The target is a xylose isomerase-like TIM barrel domain-containing protein from a Poribacteria bacterium. Its binding site is built mostly from loops, with contributions from strands and helices, and mixes nonpolar, polar and charged side chains.

Target sequence: MRTYCASTLPFSPFSLREFVGELSEGGVSAIELAQPHFSGVAAEAIDALREETGLNFKSMLSTVRVDAPDGLDALISILDTAQRLSVPIVSIASGGNEDATAREIDTIIDHLKTVTAEAETRNLTLVLYAHEGSLAYNLERTQQILNAIPSENFGFYYSPFHFHRAGDDPVVALRMLSERLVSVYFNCGVDSRTGSEPFWAPEMDFPAICKEIERAGYTEEIMLIYLGLNAETPQPIVEGVLNARAKLETYF

The starting design is a helical minibinder of 88 residues: SERFEEFKSLLSERERERLLDNYDDLLMLIFIFSSVRDQFGGDPEAFQDFMDDAFEDADDEESRFFADAWRFFKRDFGPQFGLSRRRR

Predicted structure:
């Protein structure tokens, strides 16, 4: 049976205790922590939630740009936090921008190599997510970065939406990068550009994408990040995640 | 507001287009704010003063949306960028 992870980023105004129990009861088995939920958090608090809910605190989301003035130090601090909280995966953006020159690309790759070496010493895995606006915004750039950093501690966090957004075929993108695949996520919720519910870019061929995820041999949790809902309580977001989970299950 | 228009003028053409296209993508907003933050270099107080002023008295849908996003950014990334807690 397929298992699911929820991102806490959409729950940023709320404490973990306000929503993780309901996610777990609804059939979510893993959590990706965003910064409001891992910054300054005691390891004992996470351990208590693990015991109470059975949730796998699988990953931490970094939104730090590696090329920001303090970016390397901030990323190393996040790696220290992941190690302290016993969270094995840190997801990162590439930094940079879509218009980067060859020199800028080389510099960012060097920064990513530095962070990868720090992850190696901590026995952590970094996973690169493609994102609009960053250096790694499409298949070509993502492949270039992955090829330059062949470490077993540096891998690929697949989102079909971001490749589709960039004009790539998301099935082809997964097929070409599958040997580096570590994690999978889907962009869910309300998106003013597409009006999607439950998934952004509802025109995508979800059956074909899900078939390719299976063909790649991916058996870990599929992460759902449910954005765009400006809720005053966590429950509407929980419901959105669970509805997206239910819909996605129909494609497997 | 005039201050909000000044904020938008610091964005690249591509960022301005995305701003108009994606009010609800909080991750995109975080990347946009990080880009603006870089234009202030090593002066976190100047960055925070500018951004607080840009969204002060936000009273239309667009500026209120970005004011909320700025509050989110300050909470989540403020300590990392040397920002201080302020009553505004």
């Amino acid at each position: 049976m397929r298992t699911y992870c929820a991102s806490t980023l959409p729950f940023s105004p709320f404490s973990l205790r306000e929503f993780v129990g309901e996610l777990s009861e609804g059939g979510v088995s893993a959590i990706e922590l965003a910064q409001p939920h891992f910054s300054g958090v005691a390891a004992e608090a996470i351990d208590a939630l693990r015991e109470e809910t059975g949730l796998n605190f699988k990953s931490m989301l970094s939104t730090v740009r590696v090329d920001a003035p303090d970016g390397l130090d901030a990323l190393i601090s996040i790696l220290d936090t992941a190690q302290r909280l016993s969270v094995p995966i840190v997801s990162i953006a590439s930094g940079g921008n879509e218009d980067a020159t060859a020199r800028e690309i080389d510099t960012i790759i060097d920064h990513l190599k530095t962070v990868t070496a720090e992850a190696e010493t901590r026995n952590l895995t970094l996973v690169l997510y493609a994102h609009e606006g960053s250096l790694a915004y499409n298949l070509e750039r993502t492949q270039q970065i992955l090829n330059a950093i062949p470490s077993e501690n540096f891998g690929f966090y697949y989102s079909p939406f971001h490749f589709h957004r960039a004009g790539d075929d998301p099935v082809v993108a997964l097929r070409m990068l599958s040997e580096r695949l570590v994690s999978v996520y889907f962009n869910c919720g309300v998106d003013s550009r597409t009006g999607s519910e439950p998934f952004w870019a509802p025109e995508m061929d979800f059956p074909a994408i899900c078939k390719e995820i299976e063909r790649a041999g991916y058996t870990e949790e599929i992460m759902l990040i449910y954005l765009g809902l400006n809720a005053e309580t966590p429950q509407p977001i929980v419901e959105g995640v669970l509805n997206a989970r239910a819909k996605l299950e129909t494609y497997f | 507001s005039e201050r909000f228009e000044e904020f938008k003028s610091l964005l690249s053409e591509r960022e301005r287009e995305r701003l108009l296209d994606n009010y609800d993508d909080l991750l995109m907003l975080i990347f946009i704010f990080s880009s603006v933050r870089d234009q202030f270099g090593g002066d976190p107080e100047a960055f925070q003063d500018f951004m607080d002023d840009a969204f002060e008295d936000a009273d239309d849908e667009e500026s209120r949306f970005f004011a909320d996003a700025w509050r989110f950014f300050k909470r989540d990334f403020g300590p990392q960028f040397g920002l201080s807690r302020r009553r505004r």

All structures and outcomes here are computed predictions, plausible but unverified by measurement. Each variant is made from the best design so far, the incumbent, and compared with it.

## Variant 1: F31L

F31L shortens a binder side chain in helix 3 that rests against target T63, A93, Y129 and H131. In the model, the change renders the binder less sticky toward the target, and F31 stays. No reliable bound arrangement emerges, so the new contacts are unknown. Leucine may be too small to cover the same surface as the ring.

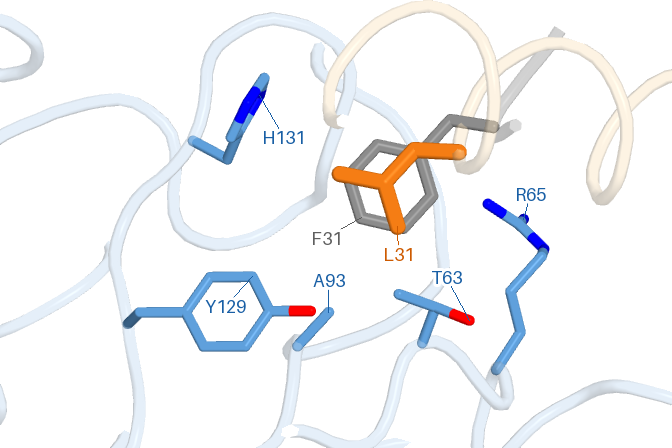
F31L beside target T63, A93, Y129 and H131, with the old side chain gray, the new one orange and target residues blue. Dashes in these pictures mark polar contacts in a single prediction; some don't hold up in repeat predictions, and the text doesn't count them.

## Variant 2: R75D and Q80F

Both changes lie in binder helix 5, where R75 grazes target P13 and Q80 brushes target Q35 and V64. The pair is predicted to hurt binding and is dropped. The model cannot place this variant with confidence, and the effect of the charge reversal cannot be separated from that of the added ring.

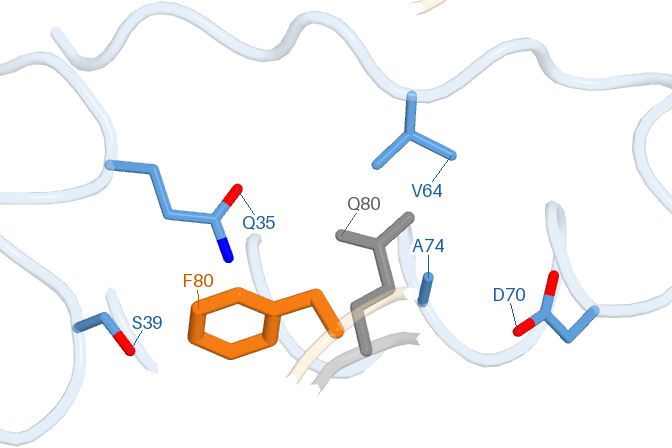
Q80F, laid onto the earlier design's pose, near target Q35, S39 and V64.

## Variant 3: D25N and R75D

R75D, at the light contact with target P13, now accompanies D25N. The binder's D25, in the loop before helix 3, forms a salt bridge with target R193 and leans on target W200. According to the prediction, the pair makes the binder worse at holding the target, and the incumbent stands. The bound geometry is uncertain. Neutralizing D25 could be costly, but R75D, shared with the previous variant, could equally be responsible.

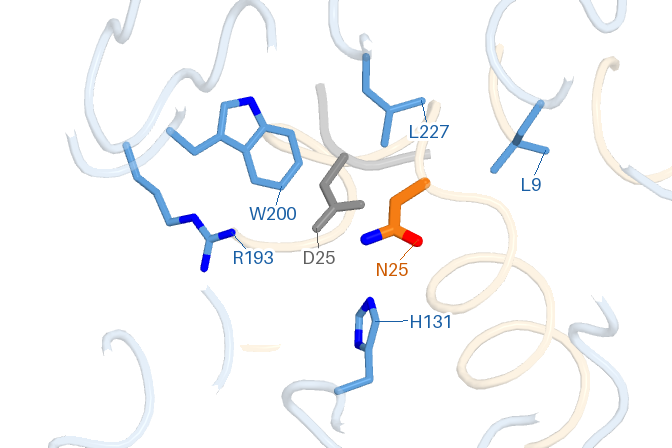
D25N, laid onto the earlier design's pose, near target H131, R193 and W200.

## Variant 4: M28E

M28E places an acid in binder helix 3, where methionine lies against target H131 and E132. This sequence is expected to bind more loosely, so M28 remains. No dependable pose is available, though repulsion from target E132 is a reasonable inference.

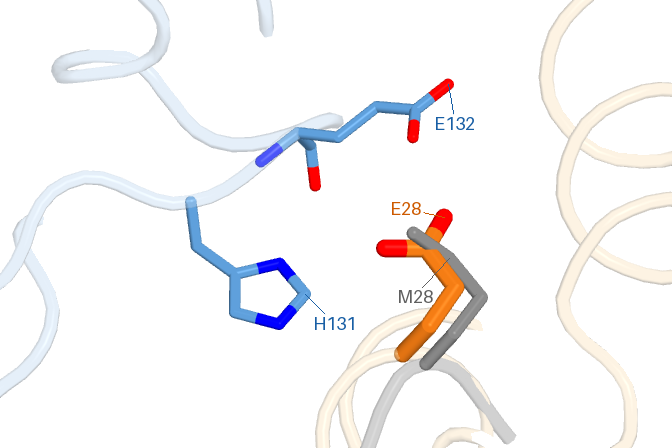
M28E beside target H131 and E132.

## Variant 5: D76H

D76H replaces an aspartate in binder helix 5 that only skims target S12 and P36. The computed outcome is a much more stable complex, and this variant becomes the incumbent.

H76 settles against target S12 and P13. Elsewhere, binder D25 gains a hydrogen bond to target H131, and binder F72 and R75 engage target N230. Binder F31 loses target Y129, and binder R37 loses its salt bridge to target D70. A largely neutral side chain probably suits this uncharged loop better than a carboxylate, which is costly to strip of water.

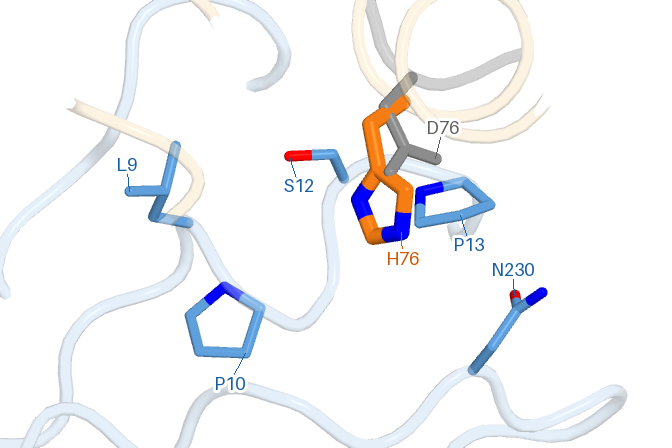
D76H, with the old binder laid onto the new pose, near target S12, P13 and N230.

## Variant 6: F72R

F72R exchanges a ring in binder helix 5, in contact with target N230, for a flexible cation. As modelled, it renders the binder stickier and is carried forward. R72 only brushes N230, so the contacts do not explain the gain.

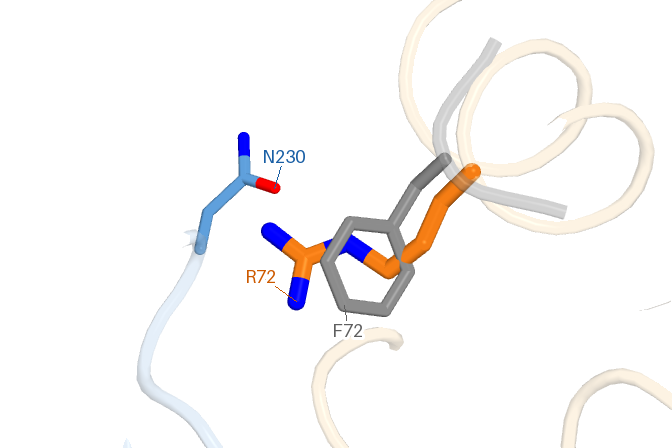
F72R beside target N230.

## Variant 7: D21R

D21R reverses a charge in binder helix 2, where aspartate makes a backbone hydrogen bond to target S192 and touches target R193. The change helps predicted binding and joins the incumbent.

R21 forms a salt bridge with target E132 and backbone hydrogen bonds to target R165 and R193. Binder N22 also bonds to target R165, and binder M28 gains contact with target H131. These additions apparently outweigh both the like charge of R165 beside R21 and a lost salt bridge between binder D38 and target R65.

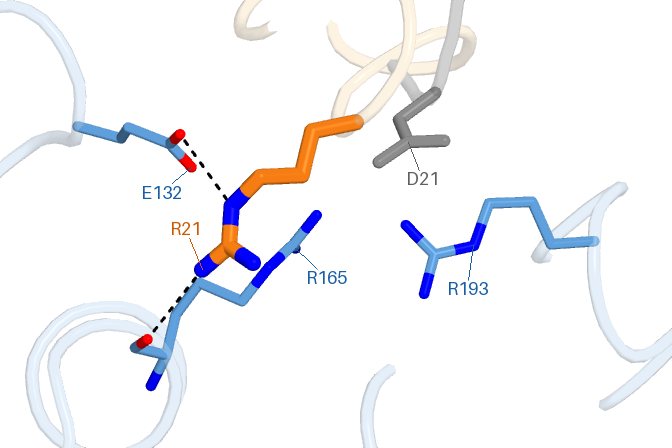
D21R among target E132, R165 and R193.

## Variant 8: D24E and H76M

The binder's loop residue D24 hydrogen-bonds to target S192 and touches target W200 and G228, close to the acidic D191. Binder H76 hydrogen-bonds to target S12 and rests on P13. Together, D24E and H76M are predicted to make the binder worse at holding the target, and neither is kept.

E24 retains a bond to S192 but leaves W200, while M76 meets target P10 and P13 without bonding to S12. Either change could account for the loss.

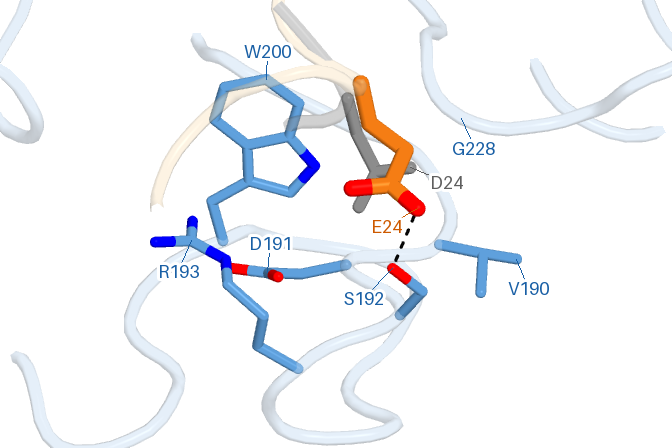
D24E near target D191, S192, W200 and G228.

## Variant 9: M28W

M28W enlarges the binder side chain lying on target H131 and E132. The resulting sequence binds far more loosely in the model and is set aside. W28 keeps both neighbors and reaches target G133, while binder R18 loses G133 and pairs with target E132. The rigid indole may crowd a spot that flexible methionine fits, so touching more of the target need not mean a better fit.

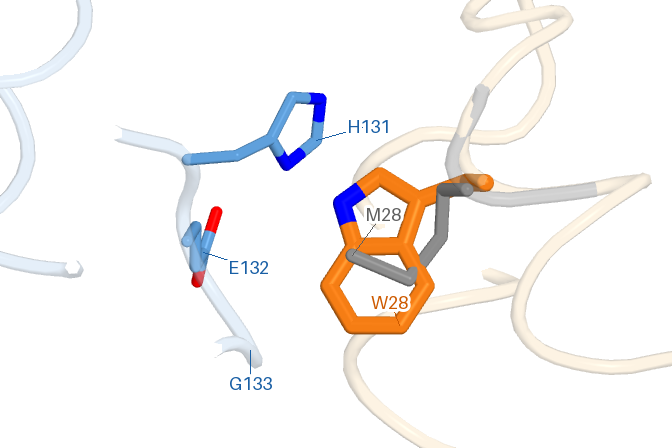
M28W against target H131, E132 and G133.

## Variant 10: L20F

L20F alters a leucine in binder helix 2 that scarcely reaches target R193. The computed stability of the complex is about unchanged, and the incumbent keeps L20. F20 finds no lasting target contact, which suggests that this side chain contributes little to recognition.

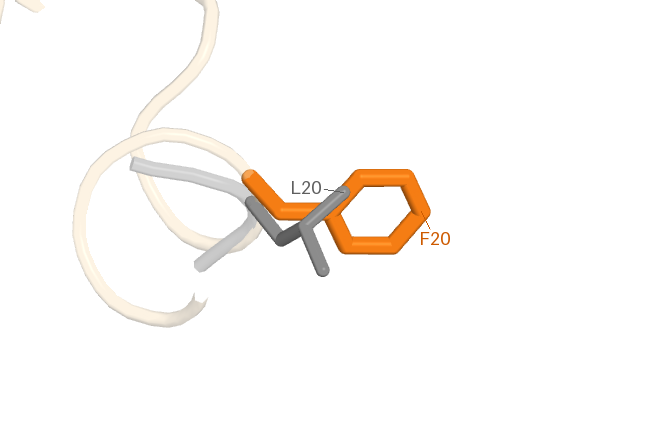
L20F, with no target residue close enough to be drawn.

## Variant 11: R14K

R14K swaps one cation for another in binder helix 2, at a salt bridge with target D99. The modelled binder is about as sticky as before, and R14 stays. Lysine forms the same bridge, so either positive group seems adequate.

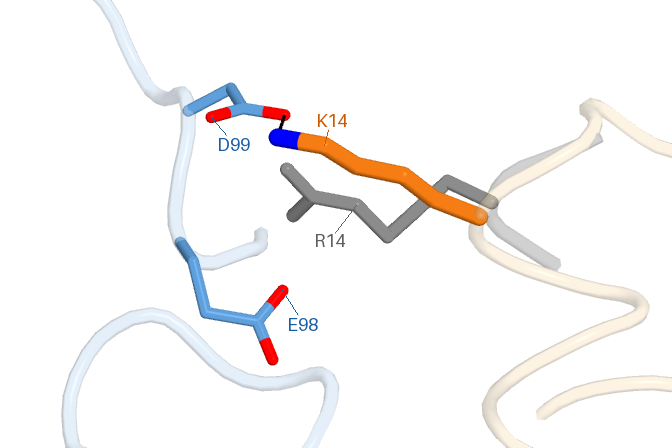
R14K near target E98 and D99.

## Variant 12: L27Y

L27Y puts a phenol in binder helix 3, where leucine nestles among target L9, Y129 and H131. It hurts predicted binding severely and is discarded. Y27 keeps Y129 and H131 but trades L9 for target T63, and binder M28 loses its contact with H131. Tyrosine is probably too long or too polar for this recess.

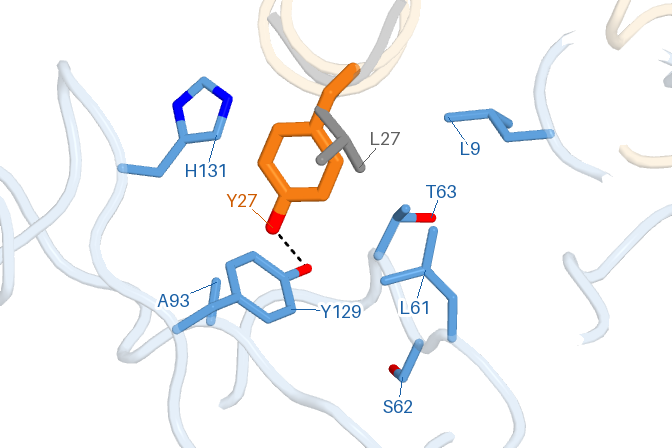
L27Y among target L9, T63, Y129 and H131.

## Variant 13: I30V and S35A

Both changes trim binder helix 3, where I30 touches target T63 and S35 has no persistent target partner. According to the prediction, the pair makes the binder better at holding the target, and both enter the incumbent.

V30 still meets T63, and A35 grazes target R65. Binder L27 gains contact with target L61, binder F31 with T63, and the backbone of binder L20 bonds to target R193. Valine may let the helix seat more closely, and alanine generally favors helices, but neither effect is isolated.

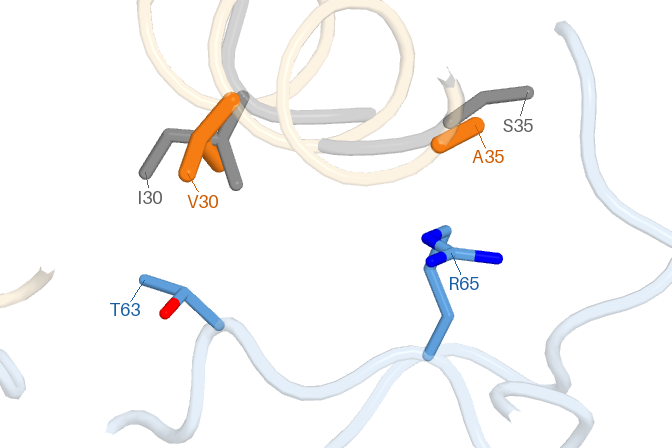
I30V and S35A near target T63 and R65.

## Variant 14: H76R

H76R introduces a long cation where the binder's histidine bonds to target S12 and rests on P13. This sequence is expected to bind far more loosely, so H76 is retained.

R76 still engages both residues and adds a hydrogen bond to the backbone of target P10. However, binder L27, F31 and F77 lose contact with target L61, R65 and P36, respectively. Accommodating arginine seems to disturb packing across the interface.

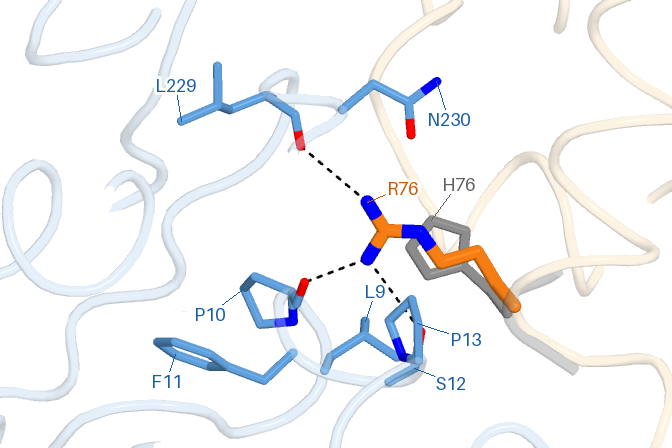
H76R beside target P10, S12 and P13.

## Variant 15: R21E and S34L

Binder R21 pairs with target E132 and lies along target R165, while binder S34, in helix 3, hydrogen-bonds to target R65. The computed outcome of R21E with S34L is a greatly destabilized complex, and the incumbent stands.

E21 forms a salt bridge with R165 in place of the one to E132, and L34 only skims target T63 and R65. An acid near E132, the lost serine bonds, or both may be responsible.

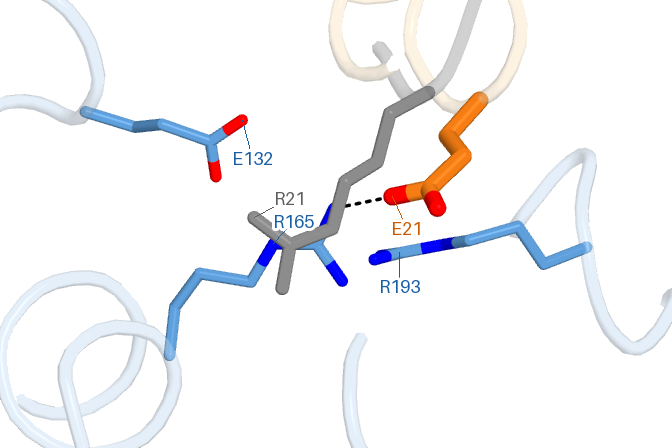
R21E among target E132, R165 and R193.

## Variant 16: H76N

H76N puts a small amide in place of the binder's imidazole at target S12 and P13. In the model, it leaves the binder about equally sticky, and histidine stays. N76 touches both residues without the hydrogen bonds to S12, suggesting that a compact, neutral, polar side chain matters more than those particular bonds.

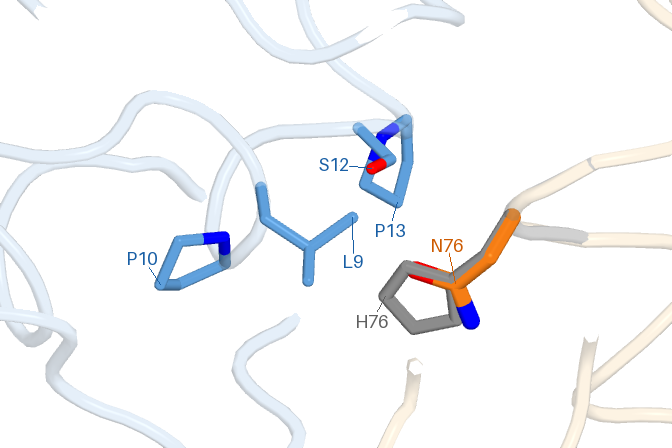
H76N beside target S12 and P13.

## Variant 17: F31E and R75W

Binder F31 covers target T63, R65 and A93, while binder R75 touches target P13 and bonds to the backbone of target A231. Combining F31E and R75W is predicted to hurt binding greatly, and both are dropped.

E31 forms a salt bridge with R65 but gives up T63 and A93, and binder S34 and D38 lose polar contacts with R65. W75 keeps only P13. The new ion pair may simply displace the existing partners of R65, though the loss cannot be assigned to one change.

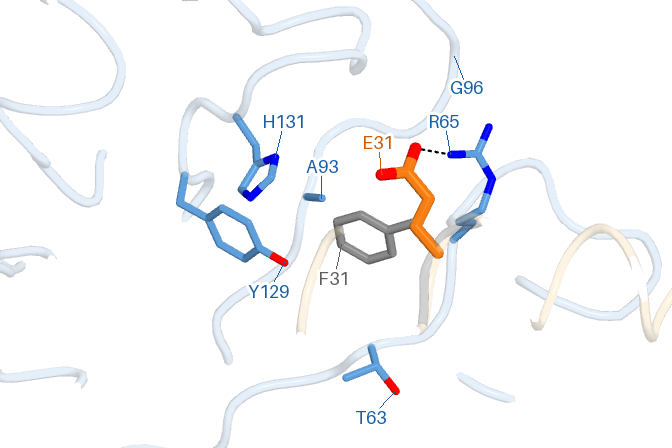
F31E near target T63, R65 and A93.

## Variant 18: H76M

H76M, now alone, sets a flexible nonpolar chain where the binder's histidine bonds to target S12 and touches P13. The prediction has the binder worse at holding the target, so H76 remains.

M76 contacts target P10, S12 and P13 without hydrogen bonding, and binder L27, F31 and F77 lose the same contacts as with arginine. Since asparagine is tolerated without the bonds, length or nonpolar character is the likelier cause.

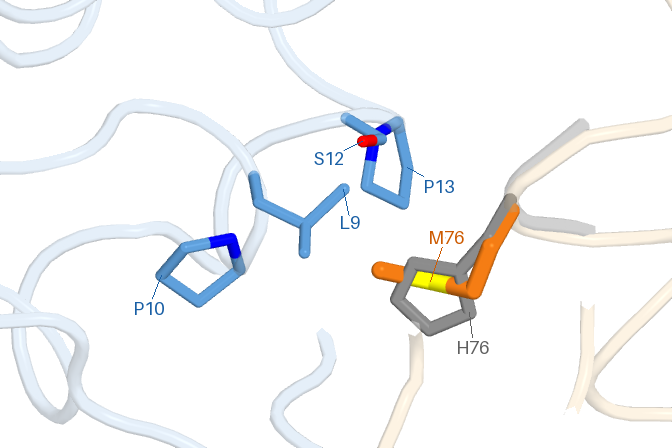
H76M beside target P10, S12 and P13.

## What the target wants

The best design overall is variant 13, which carries D21R, I30V, S35A, F72R and D76H and is predicted to bind far better than the start.

Its sequence: SERFEEFKSLLSERERERLLRNYDDLLMLVFIFSAVRDQFGGDPEAFQDFMDDAFEDADDEESRFFADAWRRFKRHFGPQFGLSRRRR

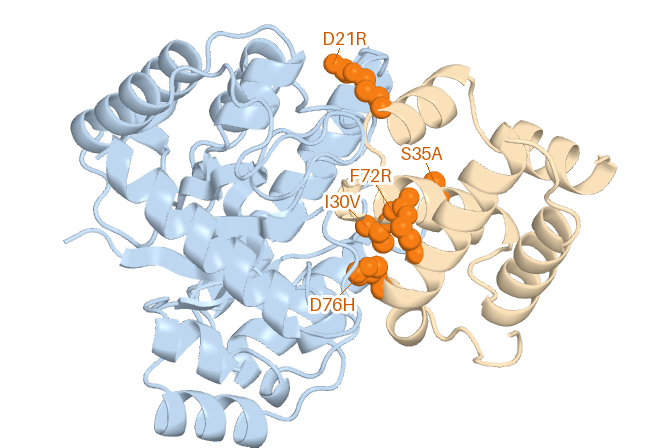
The final complex, with the target pale blue, the binder pale orange and side chains that differ from the start as orange spheres.

The predictions favor a closely fitted nonpolar face on binder helix 3. L27 sits among target L9, L61, Y129 and H131, M28 lies on target H131 and E132, and F31 covers target T63, R65 and A93. They disfavor tyrosine at 27, tryptophan or glutamate at 28, and giving up the ring at 31. The smaller V30 and A35 are favored as a pair.

Around this face, the preferred design offers complementary polar groups. Arginine at binder position 21 reaches target E132, and either arginine or lysine at 14 serves target D99. Binder D24 and D25 bond to target S192 and H131, while binder S34 and D38 engage target R65, although no variant isolates their contributions.

In binder helix 5, the predictions favor arginine over phenylalanine at 72 and a compact, neutral, polar residue at 76, either histidine or asparagine, against target S12 and P13. Charged or long side chains are best avoided at 76, as are changes anywhere that add a local contact at the expense of the surrounding fit.